Designing a nanobody against a CdiI immunity protein domain

A largely helical protein surface that mixes aromatic, aliphatic and charged side chains poses a chemical problem: a binder must cover the oily groups without stranding the polar ones away from water or a partner. The target here is a CdiI immunity protein domain-containing protein from Ancalomicrobiaceae, and the binder is a 122-residue nanobody. Every structure and every effect on binding below is computed, not measured.

Target sequence: MKIPPYFQRASEGFYQGALEYGGHTVEDCVGFGVGSVPQSQCPTLLEWLDFLIASPPEVVAEAWSSLRCEYDWEDPEFIRDILRQMRELCAHRVATGGGGMPG

Starting nanobody: QVQLVESGGGVVQAGGSLRLSCAASGSISSSDVMAWYRQAPGNVRRLVAAISGSGSLTNYEDSVRGRFTISRDNAENTVSLQMNSLKPEDTAIYYCNVNRVPRGSGGVVSSWGQGTQVTVSS

Folding the sequences together gives this model.
């Protein structure tokens, strides 16, 4: 699957060893990745995430497997949960113009 | 709830074209993803193509990329599949599907049509 560069960038918060050795949660990694996406691309990333979250599980799994990501998860429902967390932060950034993270 | 009715199936020769249509009853939203699946005899149902609620984003199975085009008309509540350069291996029952994400839900709710037969003869 061909994926947008800003989706690839959002996924890069899940860097090698982040969960195992870095002491980071999934939420932290989502924050690192989505927070690095240029503010001008957040509306487009949000549209992409909304599409994937509502997509058939085969599309969800294919999209994630197409990333260059250290965490190559295969379970579509687990991936969908990650995408929902990305979507929540992305939507916050759109609404606030990049003002800090919620909570 | 959404009811889905497929039409446009039939018999065509290899190299031919066919256009499937699926009419949805009720409102579909910009968050609802519509898709076509197909099931050949003795095989599992497999995704063919998916389209976003706005129609701006699509996904295709590799075997149909460049030959099939999914499109959507929200004013008519329809999704279509234009199938060009048909091959005998495209022979299957084709199913329309809609996926909805209820607000505040962790799940996806799917609805399916009854299917329409496509047969490609050599």
């Amino acid at each position: 699957m061909k994926i947008p560069p800003y989706f690839q960038r959002a996924s890069e918060g899940f860097y090698q060893g982040a969960l195992e050795y870095g002491g980071h949660t999934v939420e932290d990694c989502v924050g690192f990745g989505v927070g690095s996406v240029p503010q001008s691309q957040c509306p487009t990333l949000l549209e992409w995430l909304d599409f994937l979250i509502a997509s058939p599980p085969e599309v969800v799994a294919e999209a994630w497997s197409s990333l260059r990501c250290e965490y190559d998860w295969e379970d579509p429902e687990f991936i969908r949960d990650i995408l929902r967390q990305m979507r929540e932060l992305c939507a916050h950034r759109v609404a606030t113009g990049g003002g800090g993270m919620p909570g | 709830q959404v009811q889905l009715v497929e039409s446009g199936g039939g018999v065509v020769q290899a190299g031919g074209s066919l256009r499937l249509s699926c009419a949805a009853s009720g409102s579909i939203s910009s968050s609802d993803v519509m898709a076509w699946y197909r099931q050949a005899p003795g095989n599992v149902r497999r995704l063919v193509a998916a389209i976003s609620g706005s129609g701006s984003l699509t996904n295709y199975e590799d075997s149909v990329r460049g030959r099939f085009t999914i499109s959507r008309d929200n004013a008519e509540n329809t999704v279509s599949l234009q199938m060009n350069s048909l091959k005998p291996e495209d022979t299957a029952i084709y199913y329309c599907n809609v996926n909805r994400v209820p607000r505040g839900s962790g799940g996806v709710v799917s609805s399916w049509g009854q299917g329409t037969q496509v047969t490609v003869s050599s």

Numbering runs sequentially along each chain, not by an antibody scheme. At the start, the binder's CDR1 loop rests on target F51, A54 and S55, CDR2 meets target residues including E47, W48 and F51, and CDR3 reaches target A54, R80 and R84. The framework lies against target P56 and E58. Each change is made to the current lead, the best binder so far.

1. Is A50->M in CDR2 predicted to strengthen, weaken or preserve binding? It strengthens it greatly, by this estimate, and the variant becomes the current lead. Alanine only grazes target P56 and V59, whereas methionine packs against target F51 and S55, probably filling space that a methyl group cannot. Some contacts elsewhere go, but CDR3 gains several, including a backbone hydrogen bond from binder G104 to target E88.

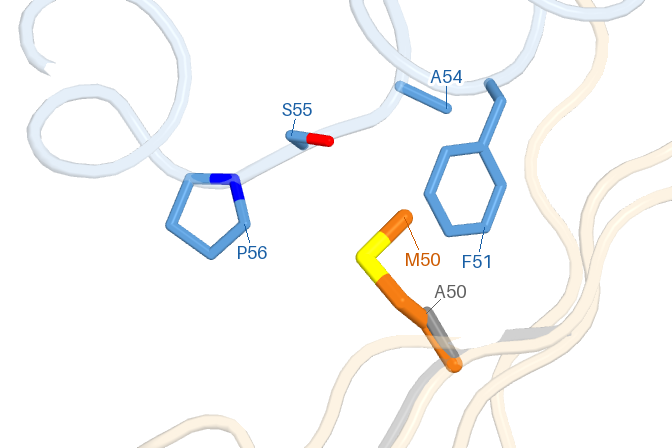
A50->M, with the old binder laid onto the new pose, shows the old side chain in gray, the new in orange and target F51, A54, S55 and P56 in blue. The close-ups each come from a single predicted structure, whose polar contacts are dashed; the description keeps to bonds found in a majority of the models.

2. Will G55->N in CDR2 let the binder engage the target more strongly? No, less strongly in the prediction, so glycine stays. Glycine skims target E47, while asparagine finds no steady partner, and contacts gained elsewhere do not compensate. The loop may rely on glycine's backbone freedom.

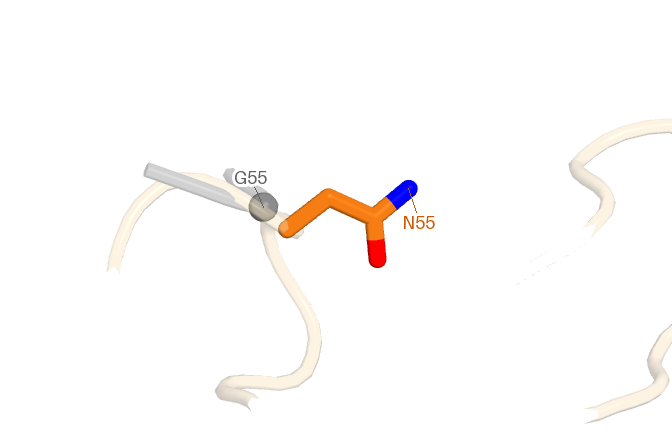
G55->N, with no target residue near enough to be drawn.

3. If a binder differs from the current lead only by G104->R in CDR3, how does its affinity compare? Predicted affinity is lower, and the change is dropped. A salt bridge to target E88 replaces the backbone hydrogen bond to the same residue. The charge pair may not repay the cost of immobilizing a long, well-hydrated side chain.

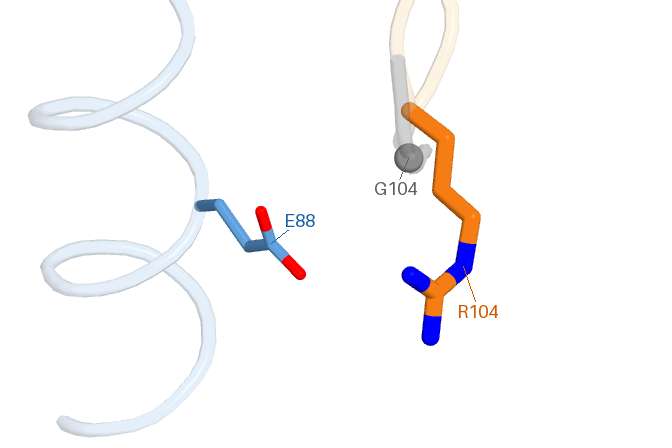
G104->R beside target E88.

4. Is the CDR3 variant R103->P likely to gain or lose affinity? Likely neither; predicted affinity holds, and the current lead keeps arginine. Both residues only brush target R87 and E88, suggesting that arginine contributes little here.

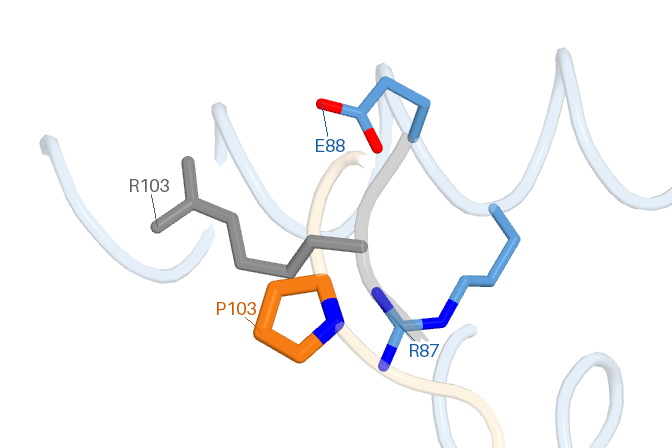
R103->P with target R87 and E88.

5. What is your best estimate of how I51->F in CDR2 affects binding? It weakens predicted binding sharply and is discarded. Either side chain makes only glancing contact with the target's own F51, but binder S52 loses its packing on target E47, and binder S54 loses its backbone hydrogen bond there. The larger ring plausibly distorts the loop.

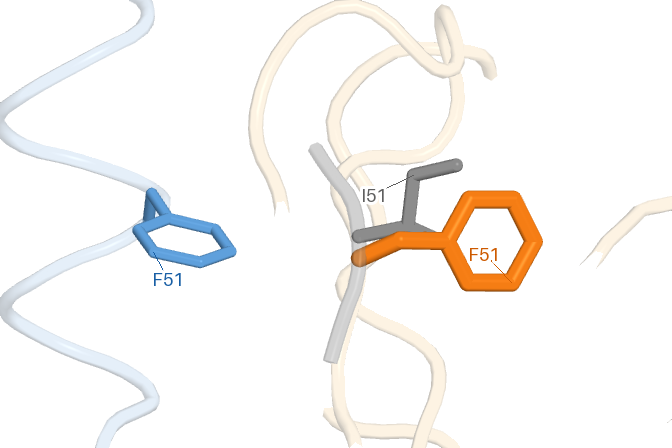
Binder change I51->F near target F51.

6. Will L57->Q in CDR2 give a stronger hold on the target? No, the modelled hold is weaker, and leucine remains. Leucine lies against target E47, W48 and F51, while glutamine keeps only the last two. A polar amide probably suits this aromatic patch less well, even though binder G53 gains a backbone hydrogen bond to target E47.

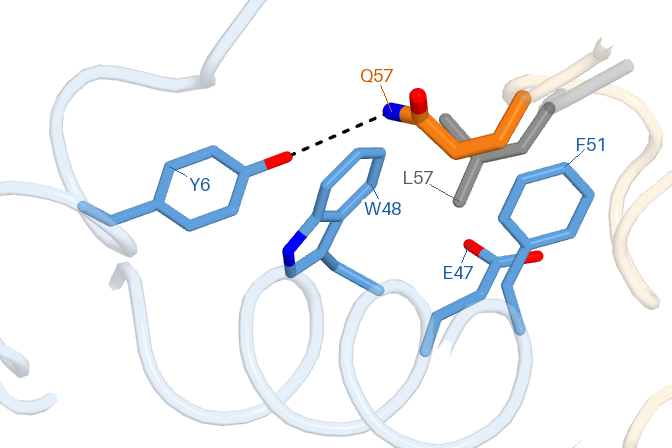
L57->Q among target Y6, E47, W48 and F51.

7. Imagine the current lead with only G53->K, in CDR2. How would its affinity compare? It is computed to be lower, so the change is set aside. Lysine, like glycine, scarcely meets target E47, and no salt bridge forms. The contacts do not explain the loss.

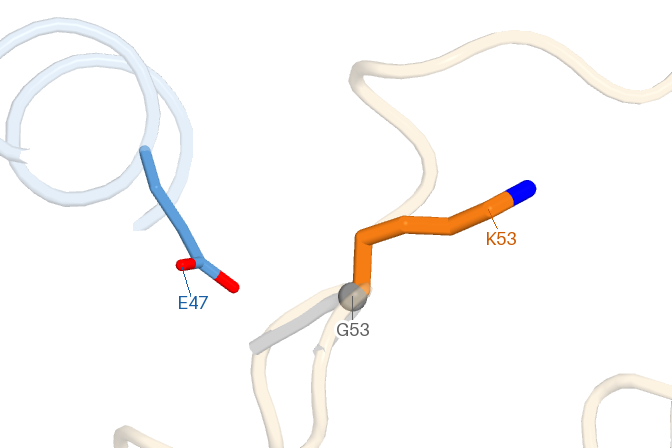
G53->K near target E47.

8. Would you expect G104->K in CDR3 to gain or lose affinity? It is predicted to lose affinity, and glycine is retained. The backbone hydrogen bond to target E88 disappears, and lysine makes no lasting contact in return. Since arginine also does worse, glycine's small size or flexibility seems to matter more here than complementary charge.

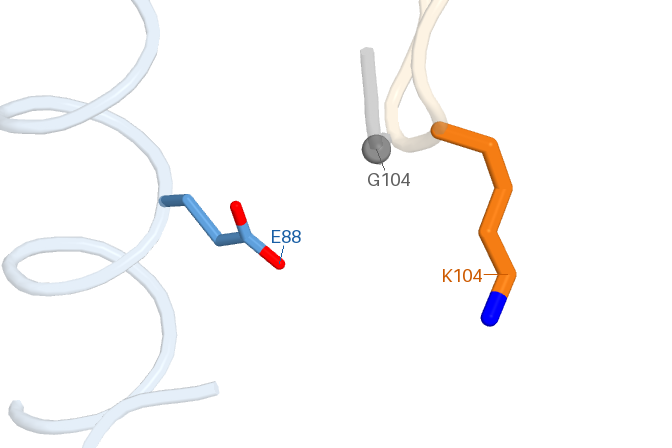
G104->K with target E88.

9. Does V101->K in CDR3 strengthen, weaken or preserve binding? It weakens it, by this prediction, and is not kept. Valine packs against target D50 and I53, whereas lysine merely grazes target R87, and binder G104 loses its bond to target E88. A compact nonpolar group probably fits better than a long cation near an arginine.

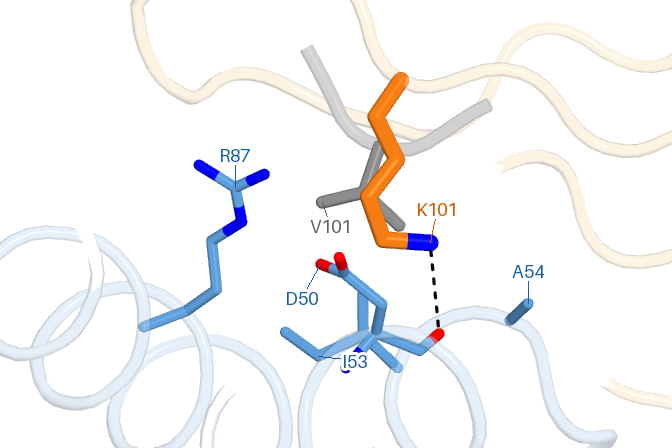
V101->K among target D50, I53, A54 and R87.

10. Will T58->Y in CDR2 make the binder engage more strongly? No, predicted engagement is weaker, and threonine stays. Both residues sit at the fringe of target F51, so the ring adds no real packing. The contacts leave the decline unexplained.

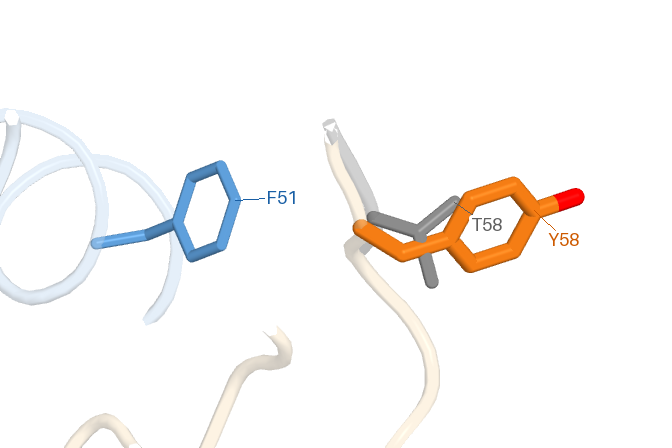
T58->Y near target F51.

11. Suppose the only difference from the current lead is V108->I in CDR3. What happens to affinity? Computed affinity is roughly unchanged, and valine stays. Both side chains rest on target I53, and the extra carbon appears to add nothing useful.

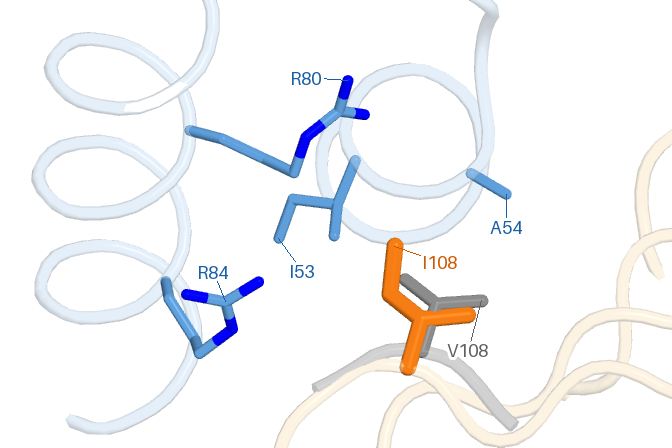
V108->I with target I53, A54, R80 and R84.

12. Is L57->F in CDR2 likely to gain or lose affinity? It is predicted to gain, and this variant becomes the current lead. Phenylalanine keeps leucine's contacts with target E47, W48 and F51 and extends to target P4 and T44. The broad ring probably covers this patch more fully. Meanwhile, target E47 trades a hydrogen bond with binder S56 for one with the backbone of binder G53.

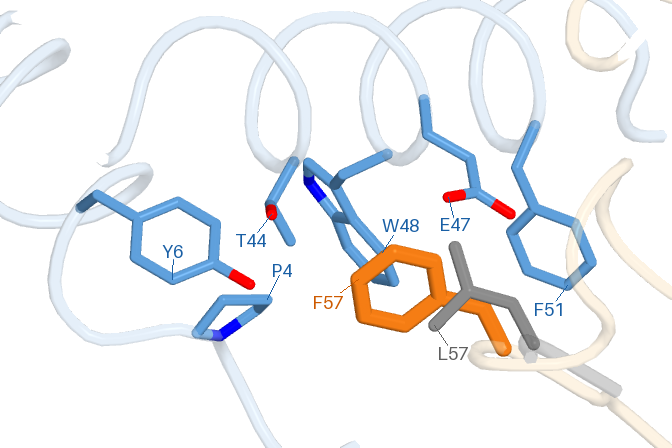
L57->F among target P4, Y6, T44, E47, W48 and F51.

13. How would you estimate the effect of G55->L/R103->Y, in CDR2 and CDR3? Predicted binding weakens greatly, and neither change is kept. Tyrosine packs against target E88 and A91, where arginine made little contact, while leucine, like glycine, only skims target E47. The earlier loss with asparagine makes removal of binder G55 a suspect, but this trial cannot separate the two changes.

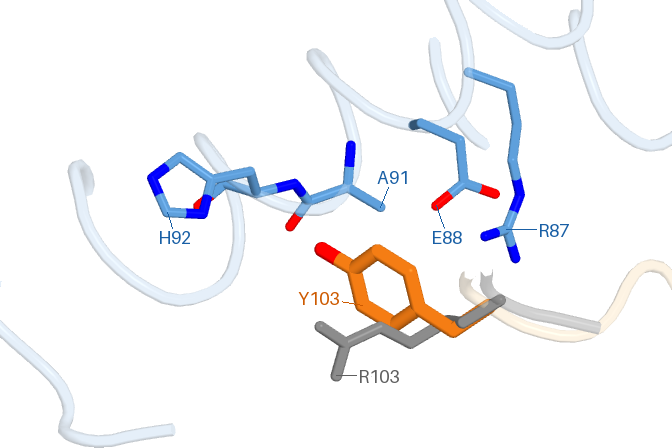
R103->Y with target R87, E88, A91 and H92.

14. Will S54->T/P102->L, in CDR2 and CDR3, let the binder engage more strongly? Yes, more strongly in the prediction, and both changes enter the current lead. Threonine keeps serine's backbone and side-chain hydrogen bonds to target E47 and adds packing against it. Proline brushes target R87 and E88, whereas leucine has no steady contact, and binder R103 now sits near the like-charged target R87. The gain could come from threonine's methyl group, a reshaped CDR3 or both.

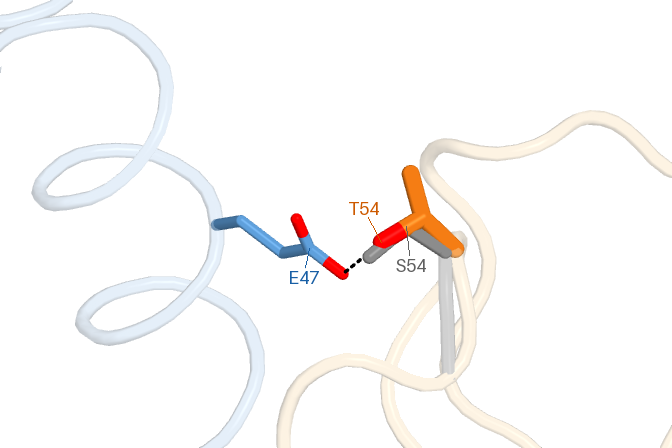
S54->T beside target E47.

15. Picture the current lead with M50->A/N99->G, in CDR2 and CDR3. How would its affinity compare? Predicted affinity is far lower, so both are rejected. Binder position 50 gives up its packing on target F51 and S55, and position 99 its packing on target A54. The pose shifts, adding framework contacts but breaking hydrogen bonds from binder S52 and G53 to target E47. Trial 1 suggests that losing methionine matters, though the share due to N99->G is unknown.

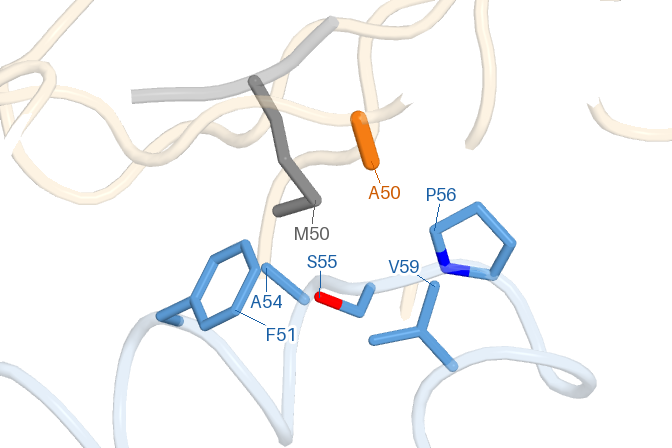
M50->A with target F51, A54, S55, P56 and V59.

16. Should N59->Q in CDR2 gain or lose affinity? Probably neither; modelled affinity is about the same, and asparagine stays. The longer amide keeps the contact with target F51 and also reaches target V59, with no evident benefit.

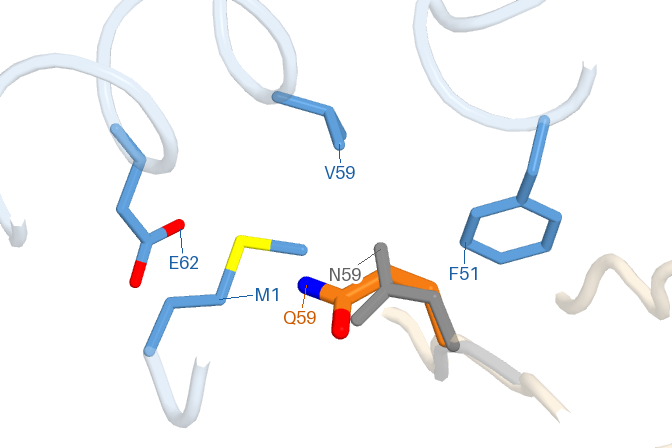
N59->Q with target M1, F51, V59 and E62.

17. Would F57->L in CDR2 strengthen, weaken or preserve binding? It weakens it, by this computed estimate, so phenylalanine remains. Leucine retains target E47, W48 and F51 but lets go of P4 and T44, and one hydrogen bond to target E47 moves from binder G53 back to S56. This mirrors trial 12 and supports the value of the ring's reach.

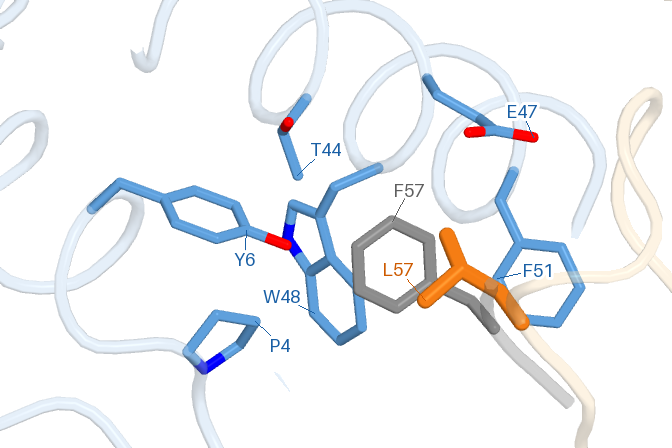
F57->L among target P4, Y6, T44, E47, W48 and F51.

18. Will T54->N in CDR2 tighten the binder's hold? No, it is predicted to be about as strong, and threonine stays. Asparagine keeps the packing and backbone bond to target E47 but loses the side-chain bond. Binder G53 also loses its bond to that glutamate, while binder G55 and S56 gain bonds to it, which may balance the losses.

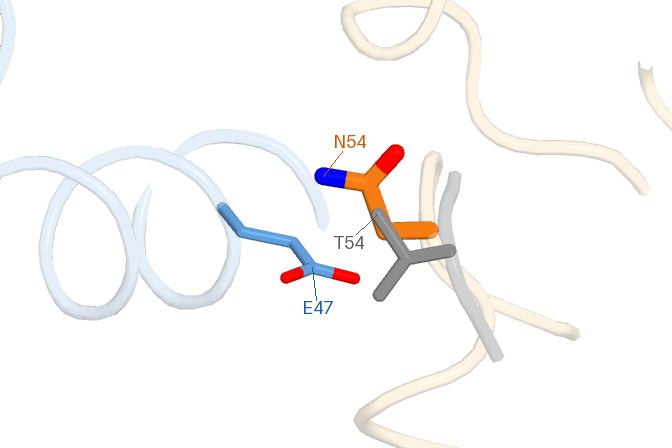
T54->N beside target E47.

19. With M50->W in CDR2 as the only change, how would affinity compare with the current lead's? It is predicted to be far lower, and methionine stays. Tryptophan keeps the packing on target F51 and S55, adds P56 and V59, and hydrogen bonds to S55, but binder N99 comes off target A54. The contacts alone hardly explain so large a drop; the rigid ring may be too bulky for the space.

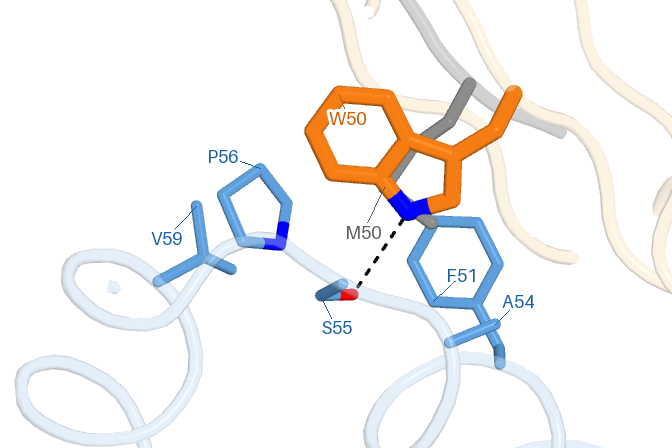
M50->W among target F51, A54, S55, P56 and V59.

The best design overall comes from trial 14. It carries A50->M/S54->T/L57->F/P102->L and is predicted to bind far better than the start, with a confidently modelled interface.

Final nanobody: QVQLVESGGGVVQAGGSLRLSCAASGSISSSDVMAWYRQAPGNVRRLVAMISGTGSFTNYEDSVRGRFTISRDNAENTVSLQMNSLKPEDTAIYYCNVNRVLRGSGGVVSSWGQGTQVTVSS

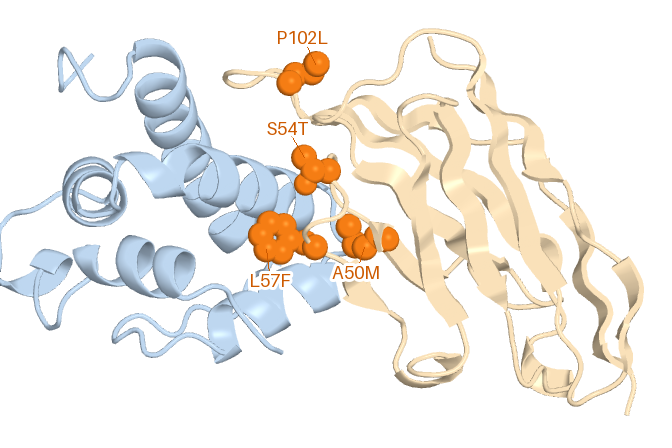
The whole final complex, with the target in pale blue, the binder in pale orange and the side chains that differ from the start as orange spheres.

The predictions favor a binder that covers target F51 and its neighbors with well-fitted nonpolar side chains. At binder position 50, flexible methionine does much better than small alanine or bulky tryptophan. At position 57, phenylalanine beats leucine, which beats glutamine. Alongside this packing, binder residues 52 to 54 hydrogen bond to target E47, with a small polar residue, threonine or asparagine, serving at 54. In CDR3, the predictions favor compact V101 against target D50 and I53, and G104 with its backbone bond to target E88. Binder positions 59, 103 and 108 tolerate the single changes tried, without gain.

The predictions disfavor replacing binder glycines 53, 55 and 104, putting aromatic rings at binder positions 51 and 58, and adding positive charge merely because an acidic target residue is nearby. On this surface, side chains that fit the space and preserve the loops' hydrogen bonds appear to matter more than simply making extra contacts.